Interviewer: The target is the bacterial crossover junction endodeoxyribonuclease RuvC.

Target sequence: MKSRVLGVDPGSAATGWALVTAEGNRFRVEDSGVVRTPSGERAQRLAVLFKEFSTIVERLKPECAAVESGFFGKNPKSGLSLAESRGVLLAALGLQNISVHSYSPAEVKSAIVGNGRADKQQIVYMVVRLLALSKNPPQDAADAMAIAMTHLQLRKWPGR

Starting minibinder sequence: NPQLEADRAHVAAETAEIEKLIDAIAELQYFLANTAPDSPGGEEKRRFYKRGIRVFKRTLARRQQDRVDTIADIRELLAQ

Computed backbone of the complex, before any changes:
Amino acid sequence: MKSRVLGVDPGSAATGWALVTAEGNRFRVEDSGVVRTPSGERAQRLAVLFKEFSTIVERLKPECAAVESGFFGKNPKSGLSLAESRGVLLAALGLQNISVHSYSPAEVKSAIVGNGRADKQQIVYMVVRLLALSKNPPQDAADAMAIAMTHLQLRKWPGR
Amino acid sequence: NPQLEADRAHVAAETAEIEKLIDAIAELQYFLANTAPDSPGGEEKRRFYKRGIRVFKRTLARRQQDRVDTIADIRELLAQ
Repeated sequence: MKSRVLGVDPGSAATGWALVTAEGNRFRVEDSGVVRTPSGERAQRLAVLFKEFSTIVERLKPECAAVESGFFGKNPKSGLSLAESRGVLLAALGLQNISVHSYSPAEVKSAIVGNGRADKQQIVYMVVRLLALSKNPPQDAADAMAIAMTHLQLRKWPGR
Repeated sequence: NPQLEADRAHVAAETAEIEKLIDAIAELQYFLANTAPDSPGGEEKRRFYKRGIRVFKRTLARRQQDRVDTIADIRELLAQ
């Protein structure tokens, strides 16, 4: 039995994504990448994000998506920007009828490292070795891999 | 025999993954041995190394068992 989960790491200027496949206890990265929107007006950047991410989802046809939940931290401006990007990604998934499972940063770090406060380098280190990757992926893609692995390890059951 | 060829390829892939996990465990053991608890951030680093070793050892055991099972399948095919 194969499970194909699209991990998504929302970001204001860069969104990581990774399709992780589980066959029994073995996880593999089928494909991964980063959607970058570093410059331009916010509405146009969000439109580029929506269009590019929608194309990725249509191409990959995942069974579901695991998306990192945003933190509405004490910096309202950065929190708003992240929430806007996340909303665009959710809309793209929803239009293609892809179910979404959300995981907090702490849940992802705890599942991958056993410490909810793990730093980014620790996440990459674990992901590379657990998925037997031949080289280090971009940080945002590695984070997306970790999010997908979190879902595959925790597997939210029907009704959650 | 297509099944035999598939099983042999699977054993080779499992062996490569097992070797990478063994190397990862050895690397974390080396980092743990060379990180003093009272160094800056030392306790947090040591906790990460210990947890990583535990995770990798659990994964390694699963991959070793998978390989044992695949080798058993190969032996059964060759006995026919």

All structures and binding effects here come from computation, not measurement.

What happens with F48N and R63W in the binder?

Designer: Computed binding goes down sharply. In the parent, the best design so far, both residues sit on helix 2. F48 rests against the target's V113, Q122, Y125 and M126, while R63 hydrogen-bonds to the backbone of target N25. The variant has no reliable modelled placement, but a small, polar asparagine probably covers that largely nonpolar patch poorly.

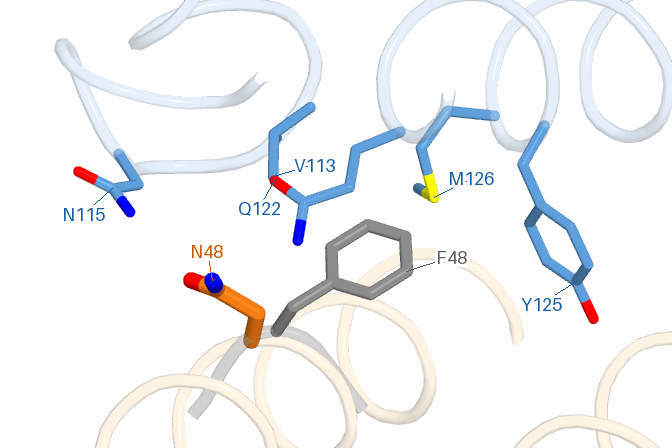
F48N laid onto the parent's pose, with the old side chain gray, the new one orange, and target residues including V113, Y125 and M126 blue. Each close-up shows one of several predicted models, with close polar atoms joined by dashes; a bond that most other predictions lack is treated as absent in the text.

Interviewer: What about E27K with R62N?

Designer: That variant comes out far behind in the prediction. E27, on binder helix 1, hydrogen-bonds to target Y125 and forms a salt bridge with target R129. Lysine would bring a positive charge beside that arginine. Binder R62 only grazes target N25, so the charge reversal is the likelier cause.

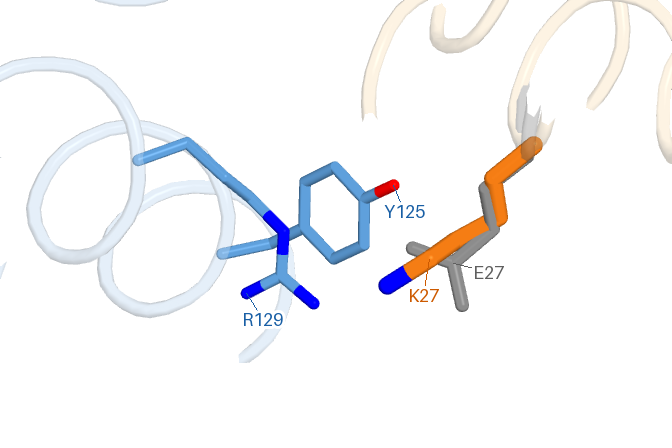
E27K on the parent's pose, beside target Y125 and R129.

Interviewer: And L21S with E27I?

Designer: Computed binding drops steeply. Isoleucine can supply neither of the glutamate's polar interactions, and serine removes a helix 1 leucine that lightly touches target R129. Either could contribute.

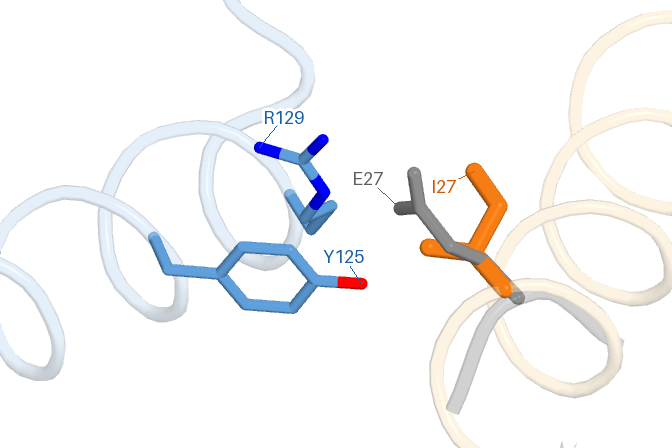
E27I overlaid on the parent, with target Y125 and R129.

Interviewer: How do E27Q and R62A fare?

Designer: They fall far behind in the prediction. Glutamine keeps glutamate's shape and can still hydrogen-bond, but has no charge to pair with target R129. That suggests the salt bridge matters, although R62A may share the blame.

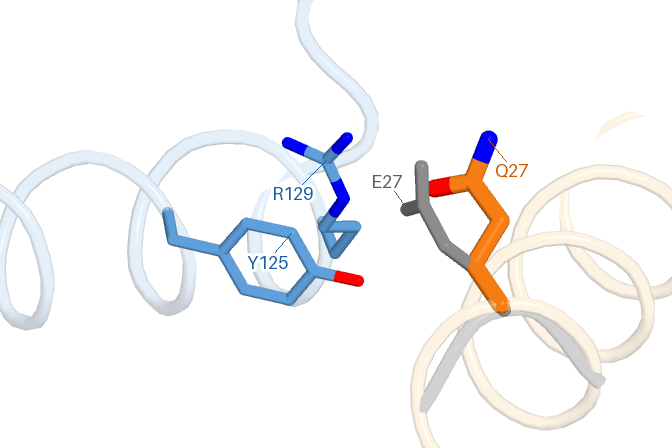
E27Q on the parent's pose, near target Y125 and R129.

Interviewer: What do K20Y and E27W do?

Designer: Computed binding goes down. Binder K20 only skims the target's A132 and L133, while tryptophan at 27 gives up the salt bridge. The loss is smaller than in the other E27 variants so far, but without a dependable pose the contacts cannot say why.

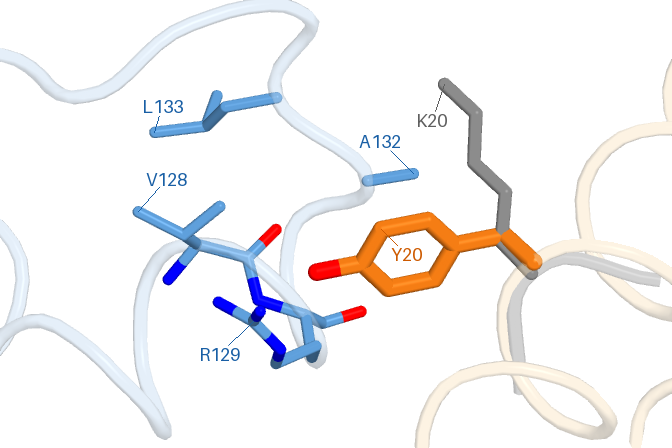
K20Y overlaid on the parent, with target V128, R129, A132 and L133.

Interviewer: Suppose F48N is paired with R63Q?

Designer: The prediction puts it far behind. Two very different replacements for binder R63 now give the same result alongside F48N, which points toward the missing phenyl ring without isolating it.

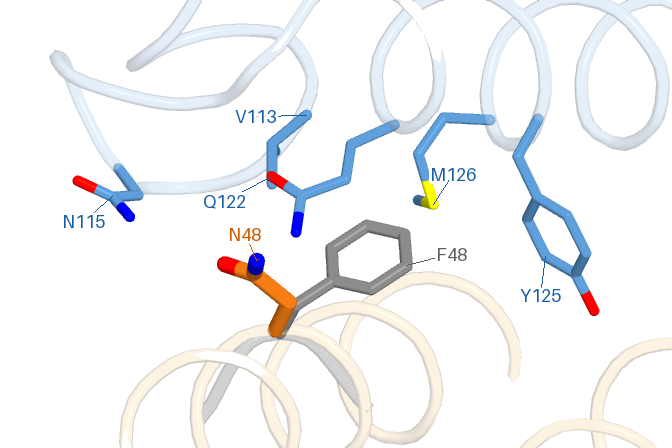
F48N on the parent's pose, among target V113, Q122, Y125 and M126.

Interviewer: And F48Q with F56W?

Designer: Computed binding falls a long way. Binder F56, also on helix 2, lies against the target's Y125, M126, R129 and L130. Tryptophan may crowd that spot, while glutamine makes position 48 polar, so both aromatic contacts change at once.

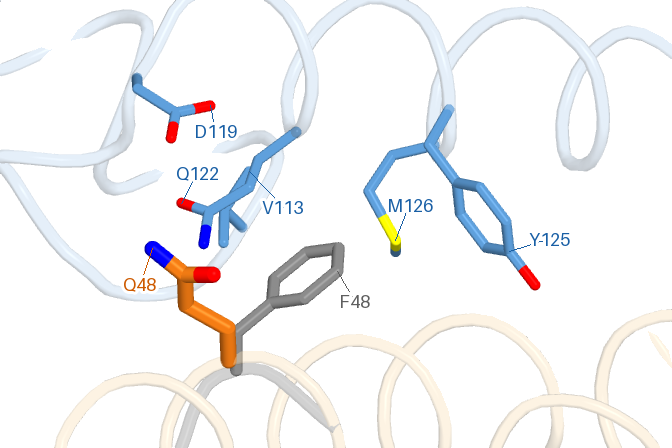
F48Q overlaid on the parent, with target V113, Q122, Y125 and M126.

Interviewer: What comes of L21E with F31S?

Designer: A large drop in computed binding. These helix 1 residues make only glancing contact, L21 with target R129 and F31 with target Y125, so the contacts hardly explain it. Losing two hydrophobic side chains might disturb the binder's own packing.

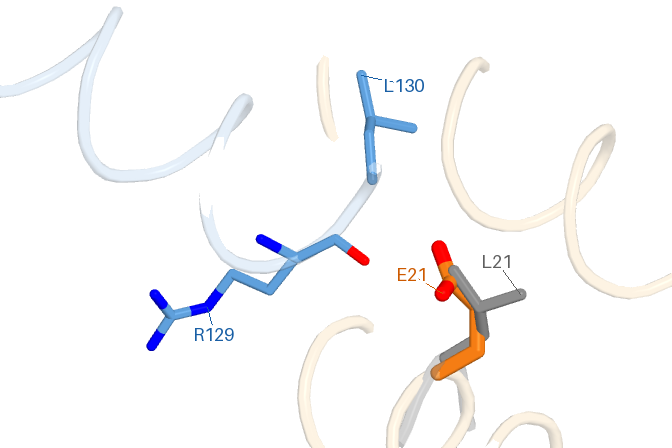
L21E on the parent's pose, near target R129 and L130.

Interviewer: How about F31N and G52I?

Designer: This variant lands far behind in the prediction. Binder G52 just reaches target M126, and a branched side chain in place of glycine could hold helix 2 away from the target. The loss of the binder's F31 ring may also count.

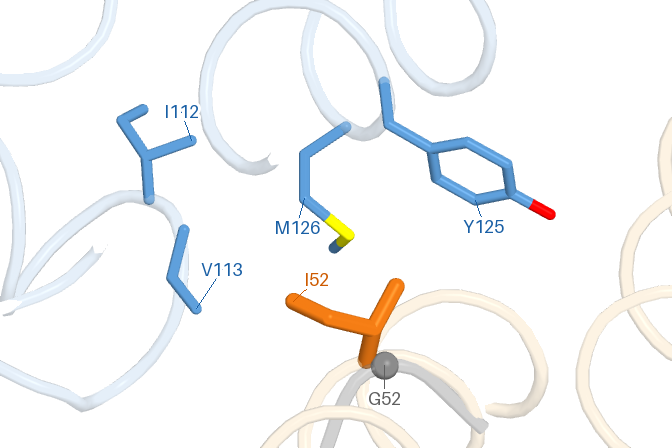
G52I overlaid on the parent, with target I112, V113, Y125 and M126.

Interviewer: And F56Y with R62H?

Designer: Computed binding goes down heavily. Tyrosine adds a hydroxyl near the target's M126 and L130, where it may lack room or a polar partner. That is an inference, since the variant has no trustworthy pose and binder position 62 changes too.

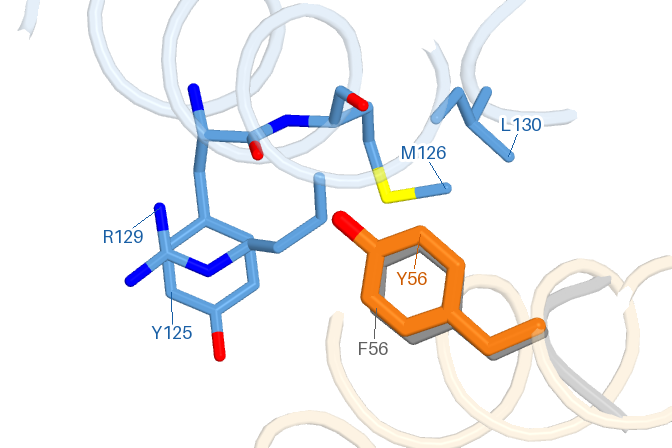
F56Y on the parent's pose, beside target Y125, M126, R129 and L130.

Interviewer: What does F48A do alone?

Designer: It comes out far behind in the prediction. Alanine suits a helix, but its methyl group cannot span the target patch from V113 to M126. This single substitution ties the loss to removing the ring.

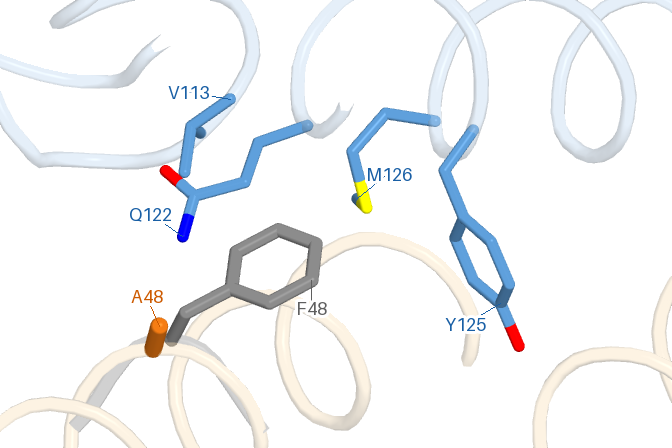
F48A overlaid on the parent, with target V113, Q122, Y125 and M126.

Interviewer: What does R51S do alone?

Designer: Computed binding goes up sharply. The arginine on helix 2 leans on the target's G114 and N115 loop. Serine keeps the G114 contact and adds hydrogen bonds to target N115 and the backbone of V113. A short hydroxyl side chain seems to fit this close approach better than a long, flexible one. This variant becomes the parent.

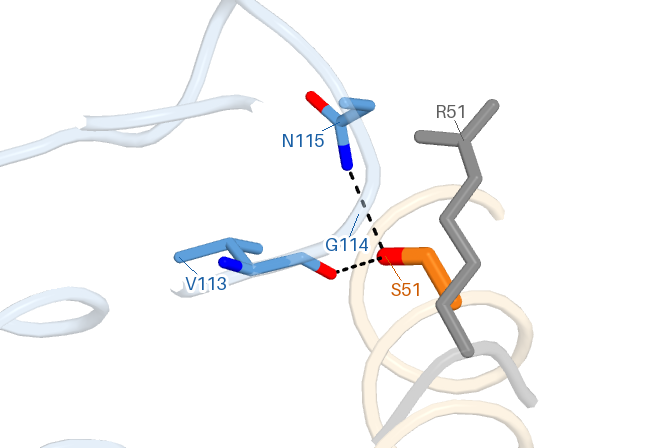
R51S with target V113, G114 and N115.

Interviewer: And E27I on that parent?

Designer: It falls far behind in the prediction, with no reliable pose. Here the substitution stands alone, so the loss belongs to position 27. Nonpolar bulk apparently cannot replace glutamate's bonds to the target's Y125 and R129.

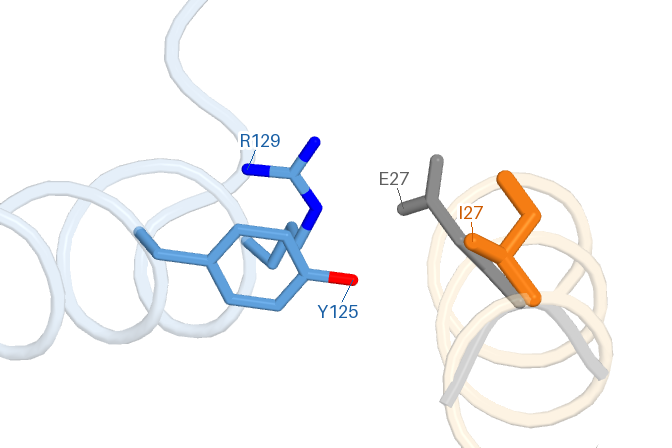
E27I on the parent's pose, next to target Y125 and R129.

Interviewer: What about E14R with E17K?

Designer: Computed binding goes down. In this parent, both helix 1 glutamates form salt bridges with target R26. Both bridges vanish: R14 puts a like charge near that arginine, and K17 rests on target A132. Repulsion plausibly contributes, and new contacts from binder V55 and R63 do not make up the loss.

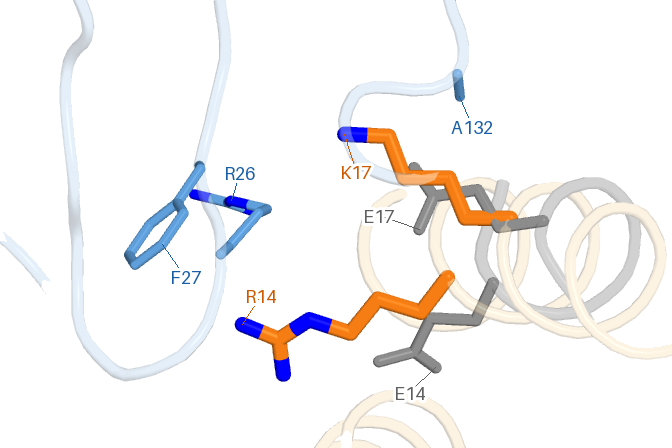
E14R and E17K with target R26, F27 and A132.

Interviewer: And E14L with E17H?

Designer: That pair comes out ahead in the prediction. The same salt bridges go, so they are evidently replaceable. L14 makes no lasting target contact, but H17 hydrogen-bonds to the backbone of target R129 and L130 and touches A132. Binder H10 gains a hydrogen bond to target R26, and binder K20 engages target R129 and L133, though binder F48 loses touch with target Y125. The new bonds, with no arginine facing R26, may explain the gain. Both substitutions carry forward.

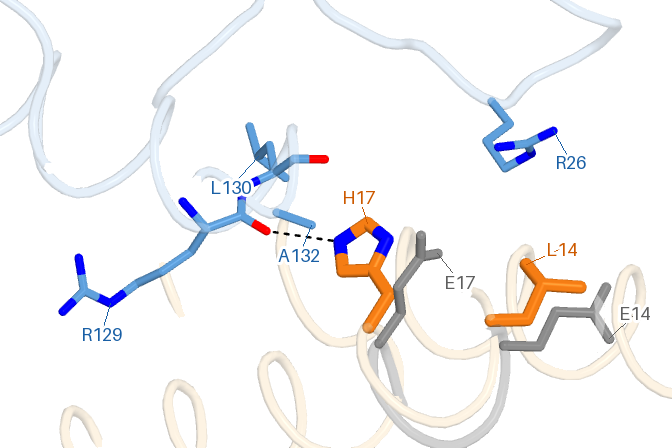
E14L and E17H with target R26, R129, L130 and A132.

Interviewer: How does R62I fare?

Designer: Computed binding stays about level. Isoleucine lies against target N25 as arginine does, suggesting that this contact needs no charge. The parent keeps R62.

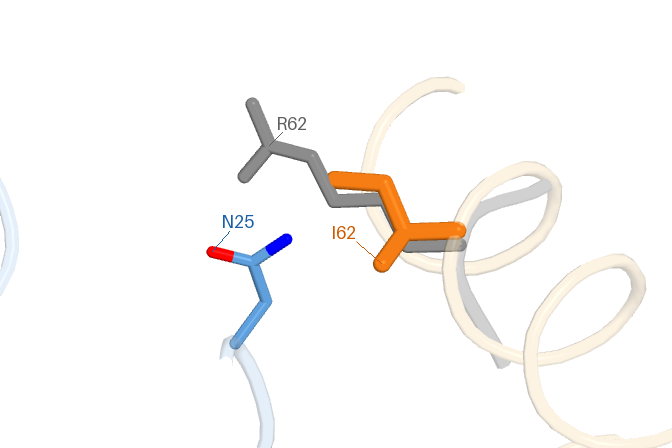
R62I beside target N25.

Interviewer: What happens with S51L and F56S?

Designer: The prediction places them far behind. Leucine lacks the hydroxyl that bonds to the target's V113 and N115, and serine at 56 withdraws nonpolar surface from target M126 and L130. Their effects cannot be separated.

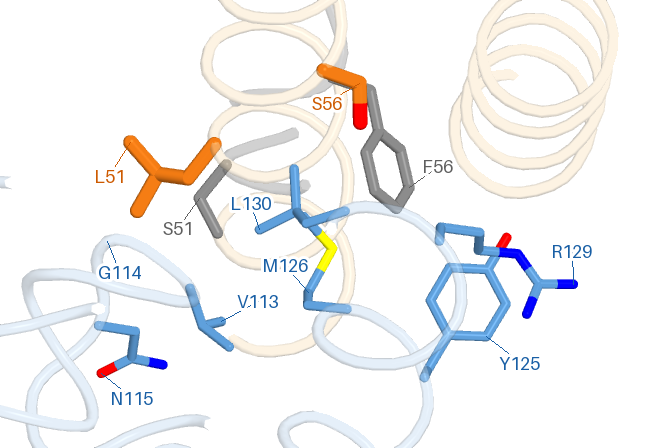
S51L and F56S on the parent's pose, with target V113, N115, M126 and L130.

Interviewer: And F56V with R63Y?

Designer: Computed binding goes up. V56 only brushes the target's M126 and L130, giving up much of the phenylalanine's contact. Y63 trades arginine's hydrogen bond to the backbone of target N25 for one to the backbone of target F27, and lies against N25 and R26. Binder A13 and L14 also settle against target R26, while binder H10 and H17 each lose a hydrogen bond. Tyrosine's fit may drive the gain, but neither substitution appears alone. Both join the parent.

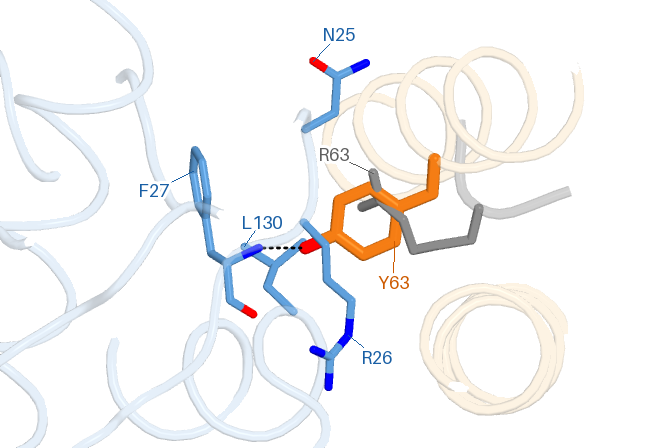
R63Y with target N25, R26, F27 and L130.

Interviewer: What about H17V with F48L?

Designer: It comes out far behind in the prediction. V17 still touches target A132 but loses histidine's hydrogen bonds to target R26 and the L130 backbone. L48 keeps target Q122 but leaves V113, Y125 and M126 for N115 and A118. Being hydrophobic may not be enough at 48, though either substitution could be responsible.

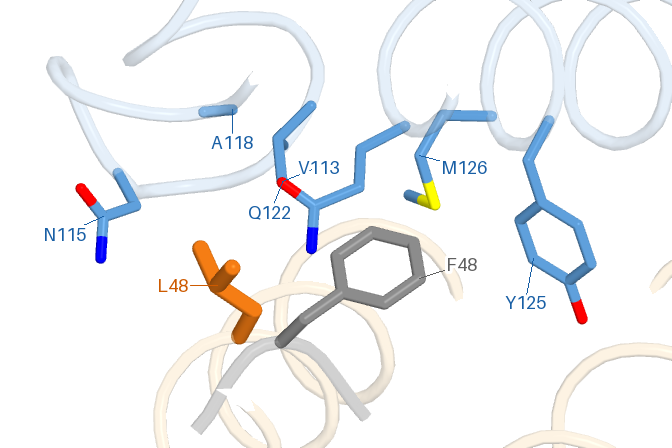
F48L with target V113, N115, A118, Q122, Y125 and M126.

Interviewer: Which design is best overall?

Designer: The one carrying E14L, E17H, R51S, F56V and R63Y. It comes out far ahead of the start in the prediction, with a confidently modelled interface.

Its sequence: NPQLEADRAHVAALTAHIEKLIDAIAELQYFLANTAPDSPGGEEKRRFYKSGIRVVKRTLARYQQDRVDTIADIRELLAQ

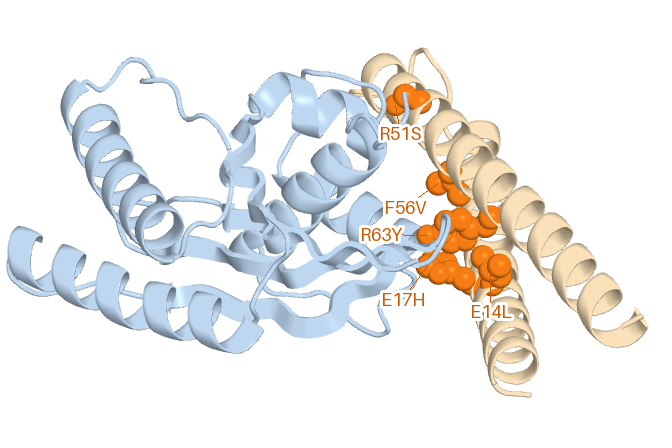
The whole final complex, with the target pale blue, the binder pale orange and side chains that differ from the start as orange spheres.

Interviewer: What does this target want from a binder?

Designer: At the centre, the predictions favor phenylalanine at binder position 48, covering the target's V113, Q122, Y125 and M126, and glutamate at 27, pairing with target Y125 and R129. Binder L21, L28, F31 and V55 add nonpolar packing around them.

Toward the edges, they favor side chains that hydrogen-bond to the target's backbone. A small serine at 51 is the clearest case. Histidine at 17 and tyrosine at 63 fit the pattern, though their gains come together with leucine at 14 and valine at 56, respectively. Position 62 accepts either arginine or isoleucine.

The predictions argue most directly against removing the ring at 48 or the acid at 27. On the weaker evidence of paired substitutions, they also discourage positive charges at 14 and 17, bulky side chains at 52, and polar replacements at 21, 31 or 56.